# Fitting an antibody Fv to an ArsR/SmtB transcription factor

This site asks a binder to cover small and nonpolar side chains on helices while accommodating both acidic and basic groups nearby. Burying a charge costs it water, so shape and charge pairing have to be solved together. The target is an ArsR/SmtB family transcription factor from Pseudomonadota.

Target sequence: MENEDAISALGALAQGTRLDTFRLLVRHEPDGLAAGDIVRQLDVPQNTLSAHLGILARAGLVRSARHSRSIIYRVDLDGLRALTLF

Starting Fv: VH: QVQLVQSGGEVKKPGASVKVSCKASGYTDTNYSISWVRQAPGQGLEWMGWILIEIGLTNYEQKFQGRVTMTTDTSTGTAYMELRSLTSDDTAVYYCAREPYYEDDDFGSFFLFVWGQGTTVTVSS VL: DIQLTQSPDSLAVSLGERATINCKSSQSAYDEFEGINRLAWYQQKPGQPPKLLIYWASTRASGVPDRFSGSGSGTDFTLTISSLQAEDVAVYYCQQHHKQWGTFGGGTKVDIK

Co-folded model of the target and the binder:
């Protein structure tokens, strides 16, 4: 189970935009970023980013929370630890 | 509305493989996952794994690792689950099920909103 | 990993009376970041696939009658059918969906007394 989770996470990071998104969110811990901020900083189309965020979230690397009218994305620290100890 | 339609029931011998299909209709969106859940006669629900439709990324329950392969065909909106090296313990109804569609939030919520009708697999000599 | 224990295994309730089903998780289903409990309830009638009743511990899915309610937090959760109807005869399952995978409880069979 932990091994399969790590493999899923590595598969999720095996794409340039997803890797860049994850690294950007690491740099913005603990506050996180809204999708619009990620779009602006990485210069990617919003619908493309939304698909990538969904993949990262399903793989346990990214979490979201609603703050006011925005959804804030953060690194899932449990997912990051699983990768570093793997 | 999204519906999940599964392939028909199958009778297999021990040692064989089975491949169950699950076709989503009503949407062309591929930004979701399909979970596979089975239920042996008179038993509870047993989660087997999930697959992300768009990229084919999988996560398998440990019990099934090495025996299960989940795949997708995004051109037809079809997910597949193949279970190999069947034994009589694999006799069950196999369901596919889908998470609800959300905008850019709560992709990590894995409750199963839509269920296929189930595919009965019988493993007997 | 996470184990869900449902109680009782079976329950017989008179028509119109209240049915109470419990689900205990070996780990908290509370998601501190979103402030929700990631626990769902399903109904399965004979010969049918499961049907979602409750998600996030207490939110009723669309089309589910008001007599079904979910409560609880953390590790202890309850499904209540306030006035049992004949069509409610089924097996009920809880599911934890906090992690990347889902774990199901063993089920509770509800019958008319």

Nothing here was measured; both structures and outcomes are computed predictions. Each step edits the template, meaning the best design so far. Binder residues are marked VH or VL, and numbering runs sequentially along each chain.

## The target's helices and the loops facing them

What happens when VH Leu57→Val is combined with VH Phe110→Tyr? Predicted affinity is far lower, and the starting design remains the template. VH Leu57, in CDR-H2, lies against target Ser8, Gly11 and Ala12, while VH Phe110, in CDR-H3, rests on target Arg58. The edited Fv cannot be placed reliably, so its contacts are unknown. Valine may fall short of the helix, or the added hydroxyl may fit poorly.

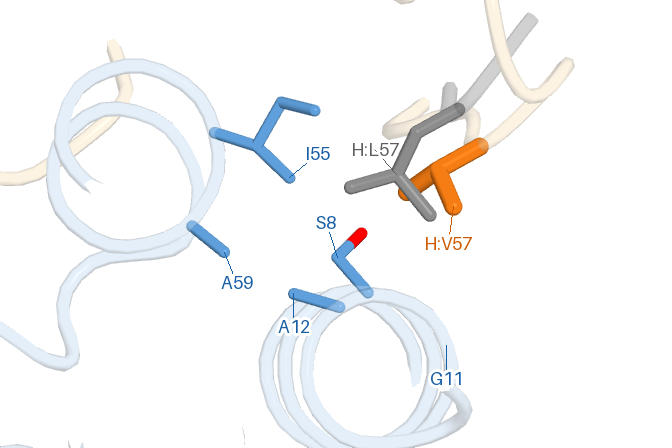
VH Leu57→Val near target Ser8, Gly11 and Ala12, with the old side chain gray, the new one orange and target residues blue. Throughout, dashed lines are the polar contacts of just the one model drawn; the discussion ignores those that don't recur across predictions.

How does VL Gln100→Ile fare in CDR-L3? It leaves predicted affinity about the same and is not kept. Both residues touch target Asp5 and Ala59, and both hydrogen-bond through their backbone to target Arg58. That bond needs no side-chain amide, which may explain the tolerance.

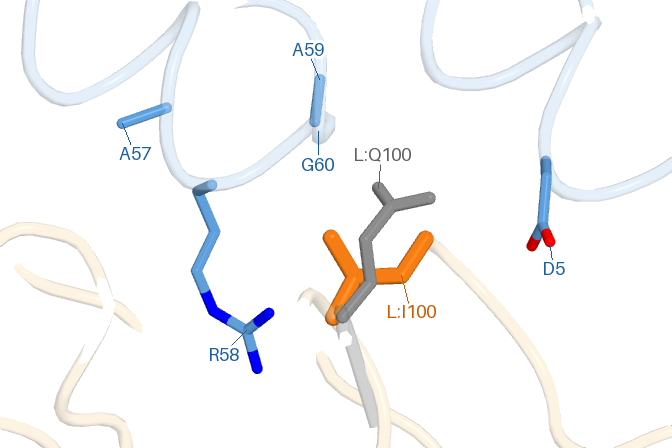
VL Gln100→Ile beside target Asp5, Arg58 and Ala59.

What does VL Trp101→Arg do next door? Predicted affinity is higher, and the edit enters the template. Tryptophan touches only target Met1. Arginine keeps that contact and adds a salt bridge to target Asp5, while VL Gln100 gains a hydrogen bond to the same aspartate's backbone. A flexible cation probably suits this acidic helix end better than an aromatic ring.

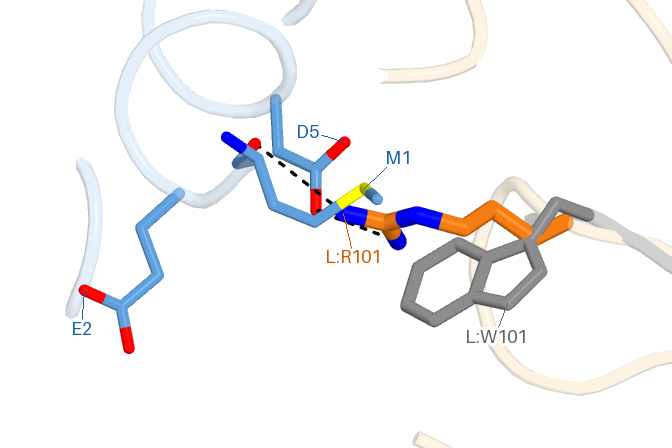
VL Trp101→Arg with target Met1, Glu2 and Asp5.

What follows from VH Ser109→Asn in CDR-H3? Predicted affinity is essentially unchanged, so serine stays. Neither side chain holds a lasting contact with the target. Elsewhere, VH Tyr102 meets target Ala57, and VL Arg101 trades its contact with target Met1 for a salt bridge to target Glu2. VL Asp1 also approaches that glutamate's like charge, and these shifts bring no evident net benefit.

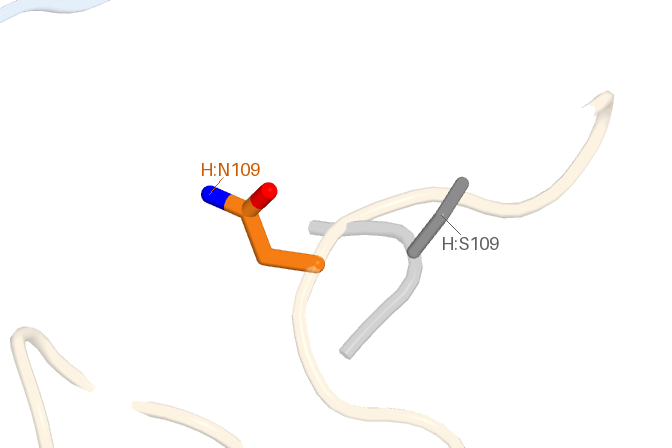
VH Ser109→Asn, with no target residue near enough to draw.

## CDR-L1 at the target's strands, and the VH loops

How do VH Leu57→Phe and VL Phe33→Trp fare together? They give much lower predicted affinity and are dropped. In the template, VH Leu57 covers target Ser8, Gly11 and Ala12, and VL Phe33 lies across target strand residues Arg63, Ser64, Ala65 and Arg74. Either larger side chain could crowd a close fit, but no dependable model of the complex emerges to show which.

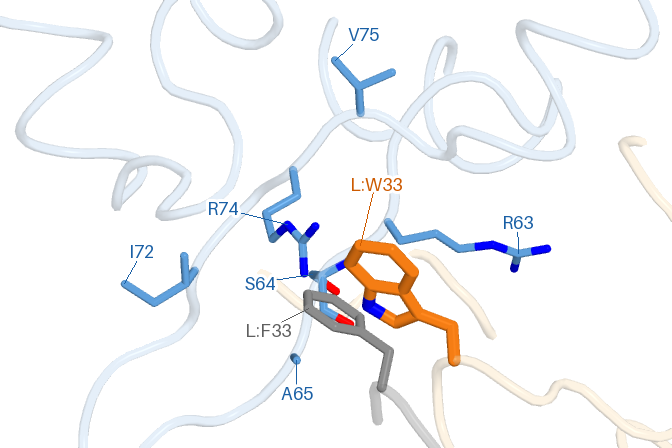
VL Phe33→Trp against target Arg63, Ser64, Ala65 and Arg74.

What about VH Asn31→Met with VH Thr58→Arg? Predicted affinity is far lower, and the template stands. VH Asn31, in CDR-H1, grazes target Ala51, while the backbone of VH Thr58, in CDR-H2, hydrogen-bonds to target Ser8. Arginine could in principle keep that bond, so the old contacts do not explain the loss, and the new arrangement is too uncertain to read.

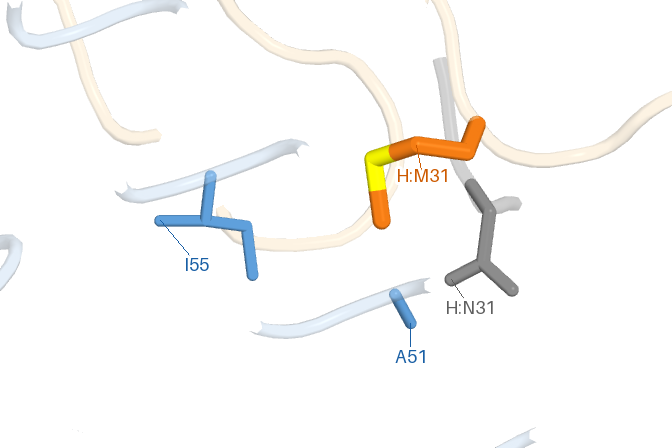
VH Asn31→Met near target Ala51 and Ile55.

What if two rings give way to flexible chains, in VH Tyr102→Met and VL Phe33→Met? Predicted affinity holds about level, and neither edit is adopted. VH Tyr102 touches target Gly54 and hydrogen-bonds to target Tyr73, whereas methionine lies along target Ser50, Leu53 and Gly54. VL Met33 retains target Arg63 and Arg74 but leaves Ser64 and Ala65, and VL Arg101 loses target Met1. The new packing may offset these losses.

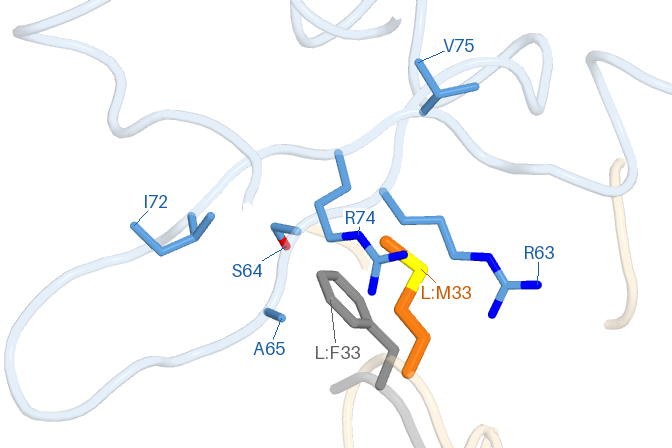
VL Phe33→Met beside target Arg63, Ser64, Ala65 and Arg74.

How does CDR-L1 respond to VL Glu34→Ser and VL Arg38→Asp? The pair has higher predicted affinity, and both are carried forward. VL Ser34 touches target Ala65, where glutamate touches target Ser64, and VL Phe33 now also reaches target Ile72. VL Arg38 sits near the like charge of target Arg63, while aspartate makes no steady contact. Relief of repulsion is a plausible cause, though this step does not separate the edits.

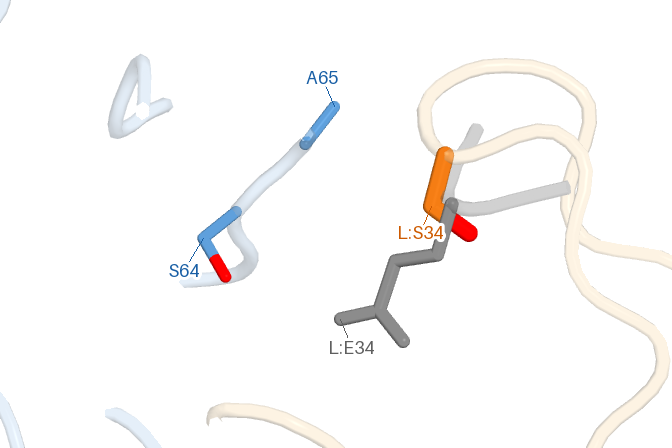
VL Glu34→Ser next to target Ser64 and Ala65.

## Around target Arg58

What comes of VH Ser35→Tyr with VH Glu54→Trp? Predicted affinity is much lower, so both are discarded. VH Ser35 brushes target Arg58, a contact tyrosine does not keep. VH Trp54 reaches target Ala51, His52 and Ile55, where glutamate has no stable partner. Despite new hydrogen bonds elsewhere, VH Asp105 loses its salt bridge to target Arg66, and VH Tyr102 leaves target Gly54. The added bulk may displace CDR-H3, at a cost the new packing cannot repay.

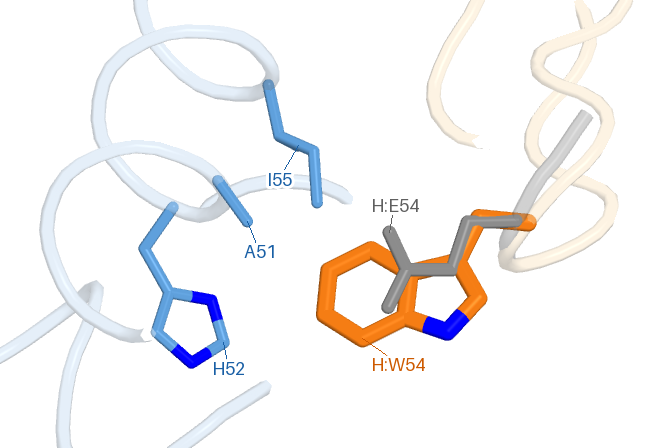
VH Glu54→Trp with target Ala51, His52 and Ile55.

How does CDR-L3 take VL Gln100→Tyr and VL Arg101→Tyr? The result is far lower predicted affinity, and the template is retained. VL Tyr100 contacts target Asp5, Ala59 and Gly60 but lacks the glutamine's hydrogen bonds. VL Tyr101 touches target Met1 but cannot form the salt bridge to target Asp5. CDR-L1 also sheds contacts, although VL Lys99 gains a salt bridge to target Asp76. The lost polar pairings probably contribute, but neither edit can be singled out.

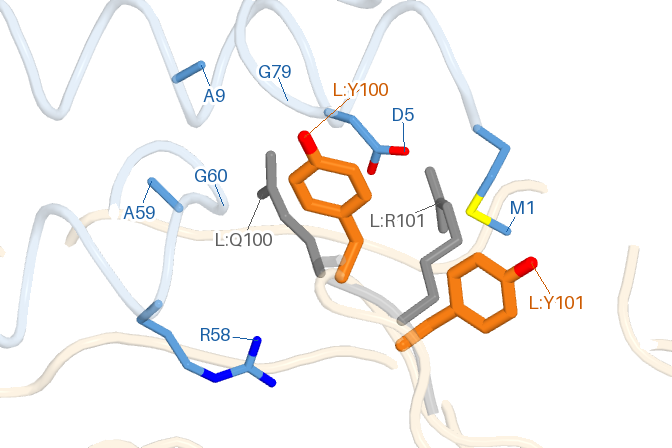
VL Gln100→Tyr and VL Arg101→Tyr near target Met1, Asp5, Arg58 and Ala59.

What does VH Ser33→Leu do alone in CDR-H1? Predicted affinity ends up much lower, and serine stays. Serine only skims target Arg58 in the template, whereas leucine presses against it. Meanwhile VH Tyr102 loses target Gly54, and VH Phe107 loses target Ser64. A bulky nonpolar group likely crowds the arginine's polar surroundings and disturbs CDR-H3.

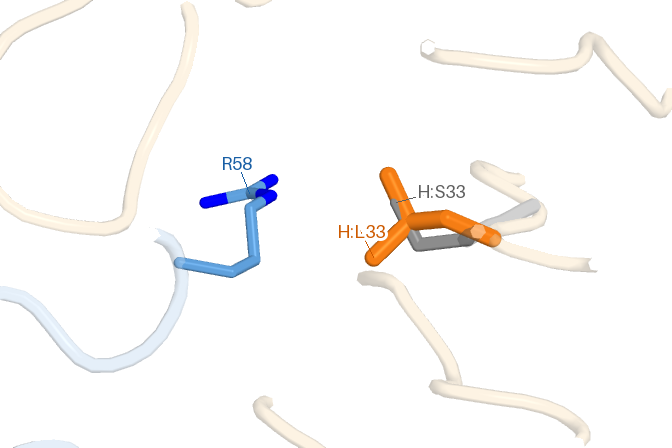
VH Ser33→Leu beside target Arg58.

## CDR-H3 and its neighbouring loops

What is the effect of VH Glu103→Asp with VH Phe107→Ile? There is little change in predicted affinity, and neither is kept. The shorter acid has only a glancing contact with target Ser50, which glutamate rests against. Isoleucine keeps the ring's contact with target Tyr73 but gives up target Ala57 and Ser64. These particular contacts seem to contribute little in this template.

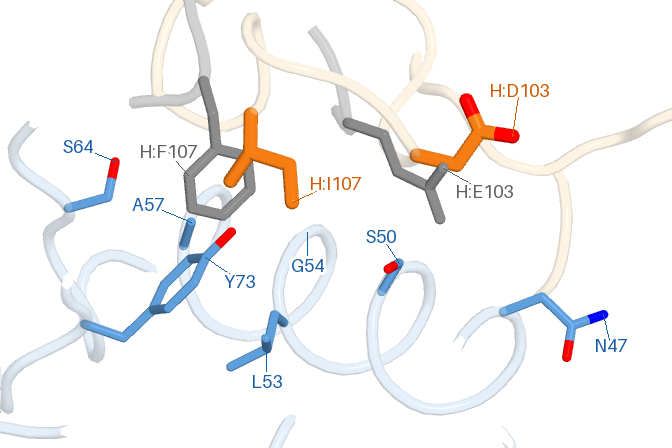
VH Phe107→Ile and VH Glu103→Asp with target Ser50, Ala57, Ser64 and Tyr73.

What happens with VH Gly108→Tyr and VL Gly102→Phe? Predicted affinity is higher, and this design becomes the template. VH Gly108 hardly reaches target Ser64, but tyrosine spreads over target Leu53, Gly54, Ala57 and Tyr73. VL Phe102 lightly touches target Arg58, where glycine has no steady contact. Covering the largely nonpolar patch plausibly outweighs the loss of the salt bridge between VH Asp105 and target Arg66, although either ring may contribute.

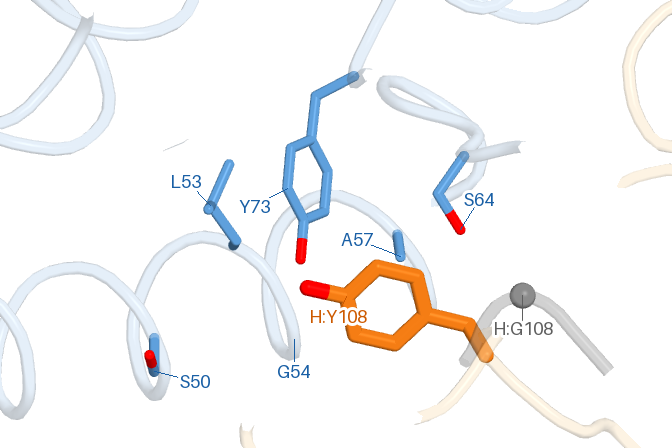
VH Gly108→Tyr among target Leu53, Gly54, Ala57 and Tyr73.

How does VH Tyr102→Ile compare? Predicted affinity is about equal, and tyrosine remains. Both side chains lie on target Gly54, and the backbone of VH Tyr108 gains a hydrogen bond to target Ser64. Together with the earlier methionine, this suggests that VH position 102 does not need a ring.

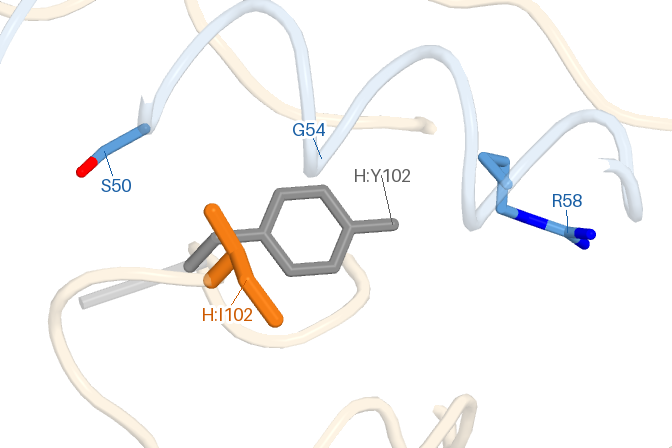
VH Tyr102→Ile near target Ser50, Gly54 and Arg58.

What do VH Ser33→Lys and VL Phe33→Tyr bring? Predicted affinity is far lower, and both are set aside. In the template, VH Ser33 borders target Arg58, and VL Phe33 spans target Arg63, Ser64, Ala65, Ile72 and Arg74. The edited complex has no trustworthy geometry. Lysine would put bulk and positive charge beside an arginine, an explanation consistent with the leucine result, but the tyrosine hydroxyl could also be responsible.

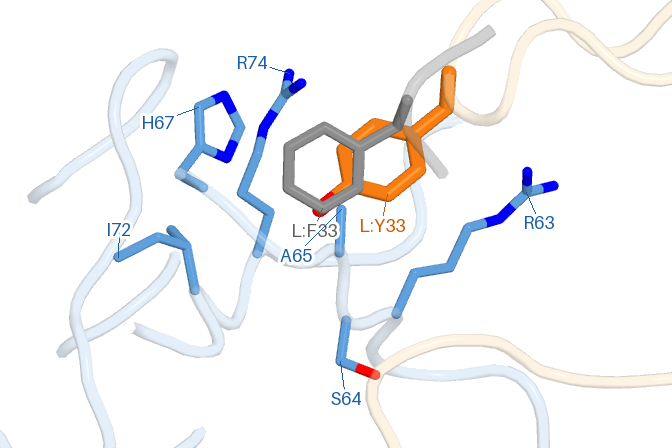
VL Phe33→Tyr against target Arg63, Ala65, Ile72 and Arg74.

## The whole interface

The best design carries VH Gly108→Tyr with VL Glu34→Ser, Arg38→Asp, Trp101→Arg and Gly102→Phe. Its predicted affinity is far higher than that of the starting Fv, and its interface is modelled with confidence.

Final Fv: VH: QVQLVQSGGEVKKPGASVKVSCKASGYTDTNYSISWVRQAPGQGLEWMGWILIEIGLTNYEQKFQGRVTMTTDTSTGTAYMELRSLTSDDTAVYYCAREPYYEDDDFYSFFLFVWGQGTTVTVSS VL: DIQLTQSPDSLAVSLGERATINCKSSQSAYDEFSGINDLAWYQQKPGQPPKLLIYWASTRASGVPDRFSGSGSGTDFTLTISSLQAEDVAVYYCQQHHKQRFTFGGGTKVDIK

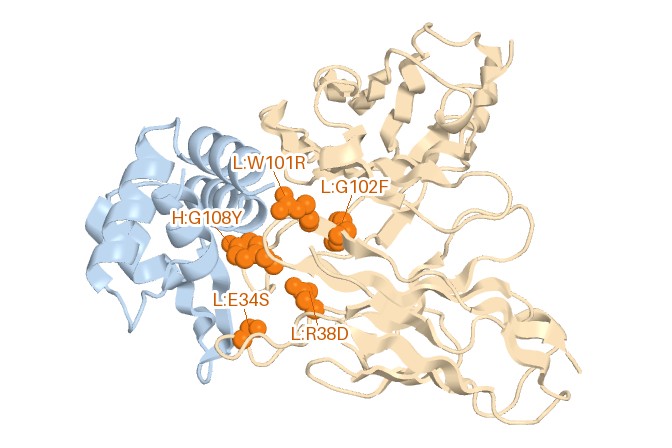
The final complex, with the target pale blue, the binder pale orange and side chains that differ from the start as orange spheres.

What does this target want from a binder? The predictions favor enclosing target Arg58 with VH Trp50, Leu52 and Phe110, pairing its charge with VH Glu99, and keeping the adjacent VH Ser33 small. On the N-terminal helix, the favored design lays VH Leu57 over small side chains and offers target Asp5 a cation at VL position 101. It also covers the patch around target Gly54 with VH Tyr108 and the strands with VL Phe33, and has no positive charge at VL position 38, near target Arg63.

Some latitude appears at VH positions 102, 103 and 107, and for isoleucine at VL position 100. The clearest thing the predictions disfavor is bulk at VH position 33. Paired edits also suggest caution about replacing VH Leu57, enlarging VL Phe33, or putting aromatic pairs at VH positions 35 and 54 or VL positions 100 and 101.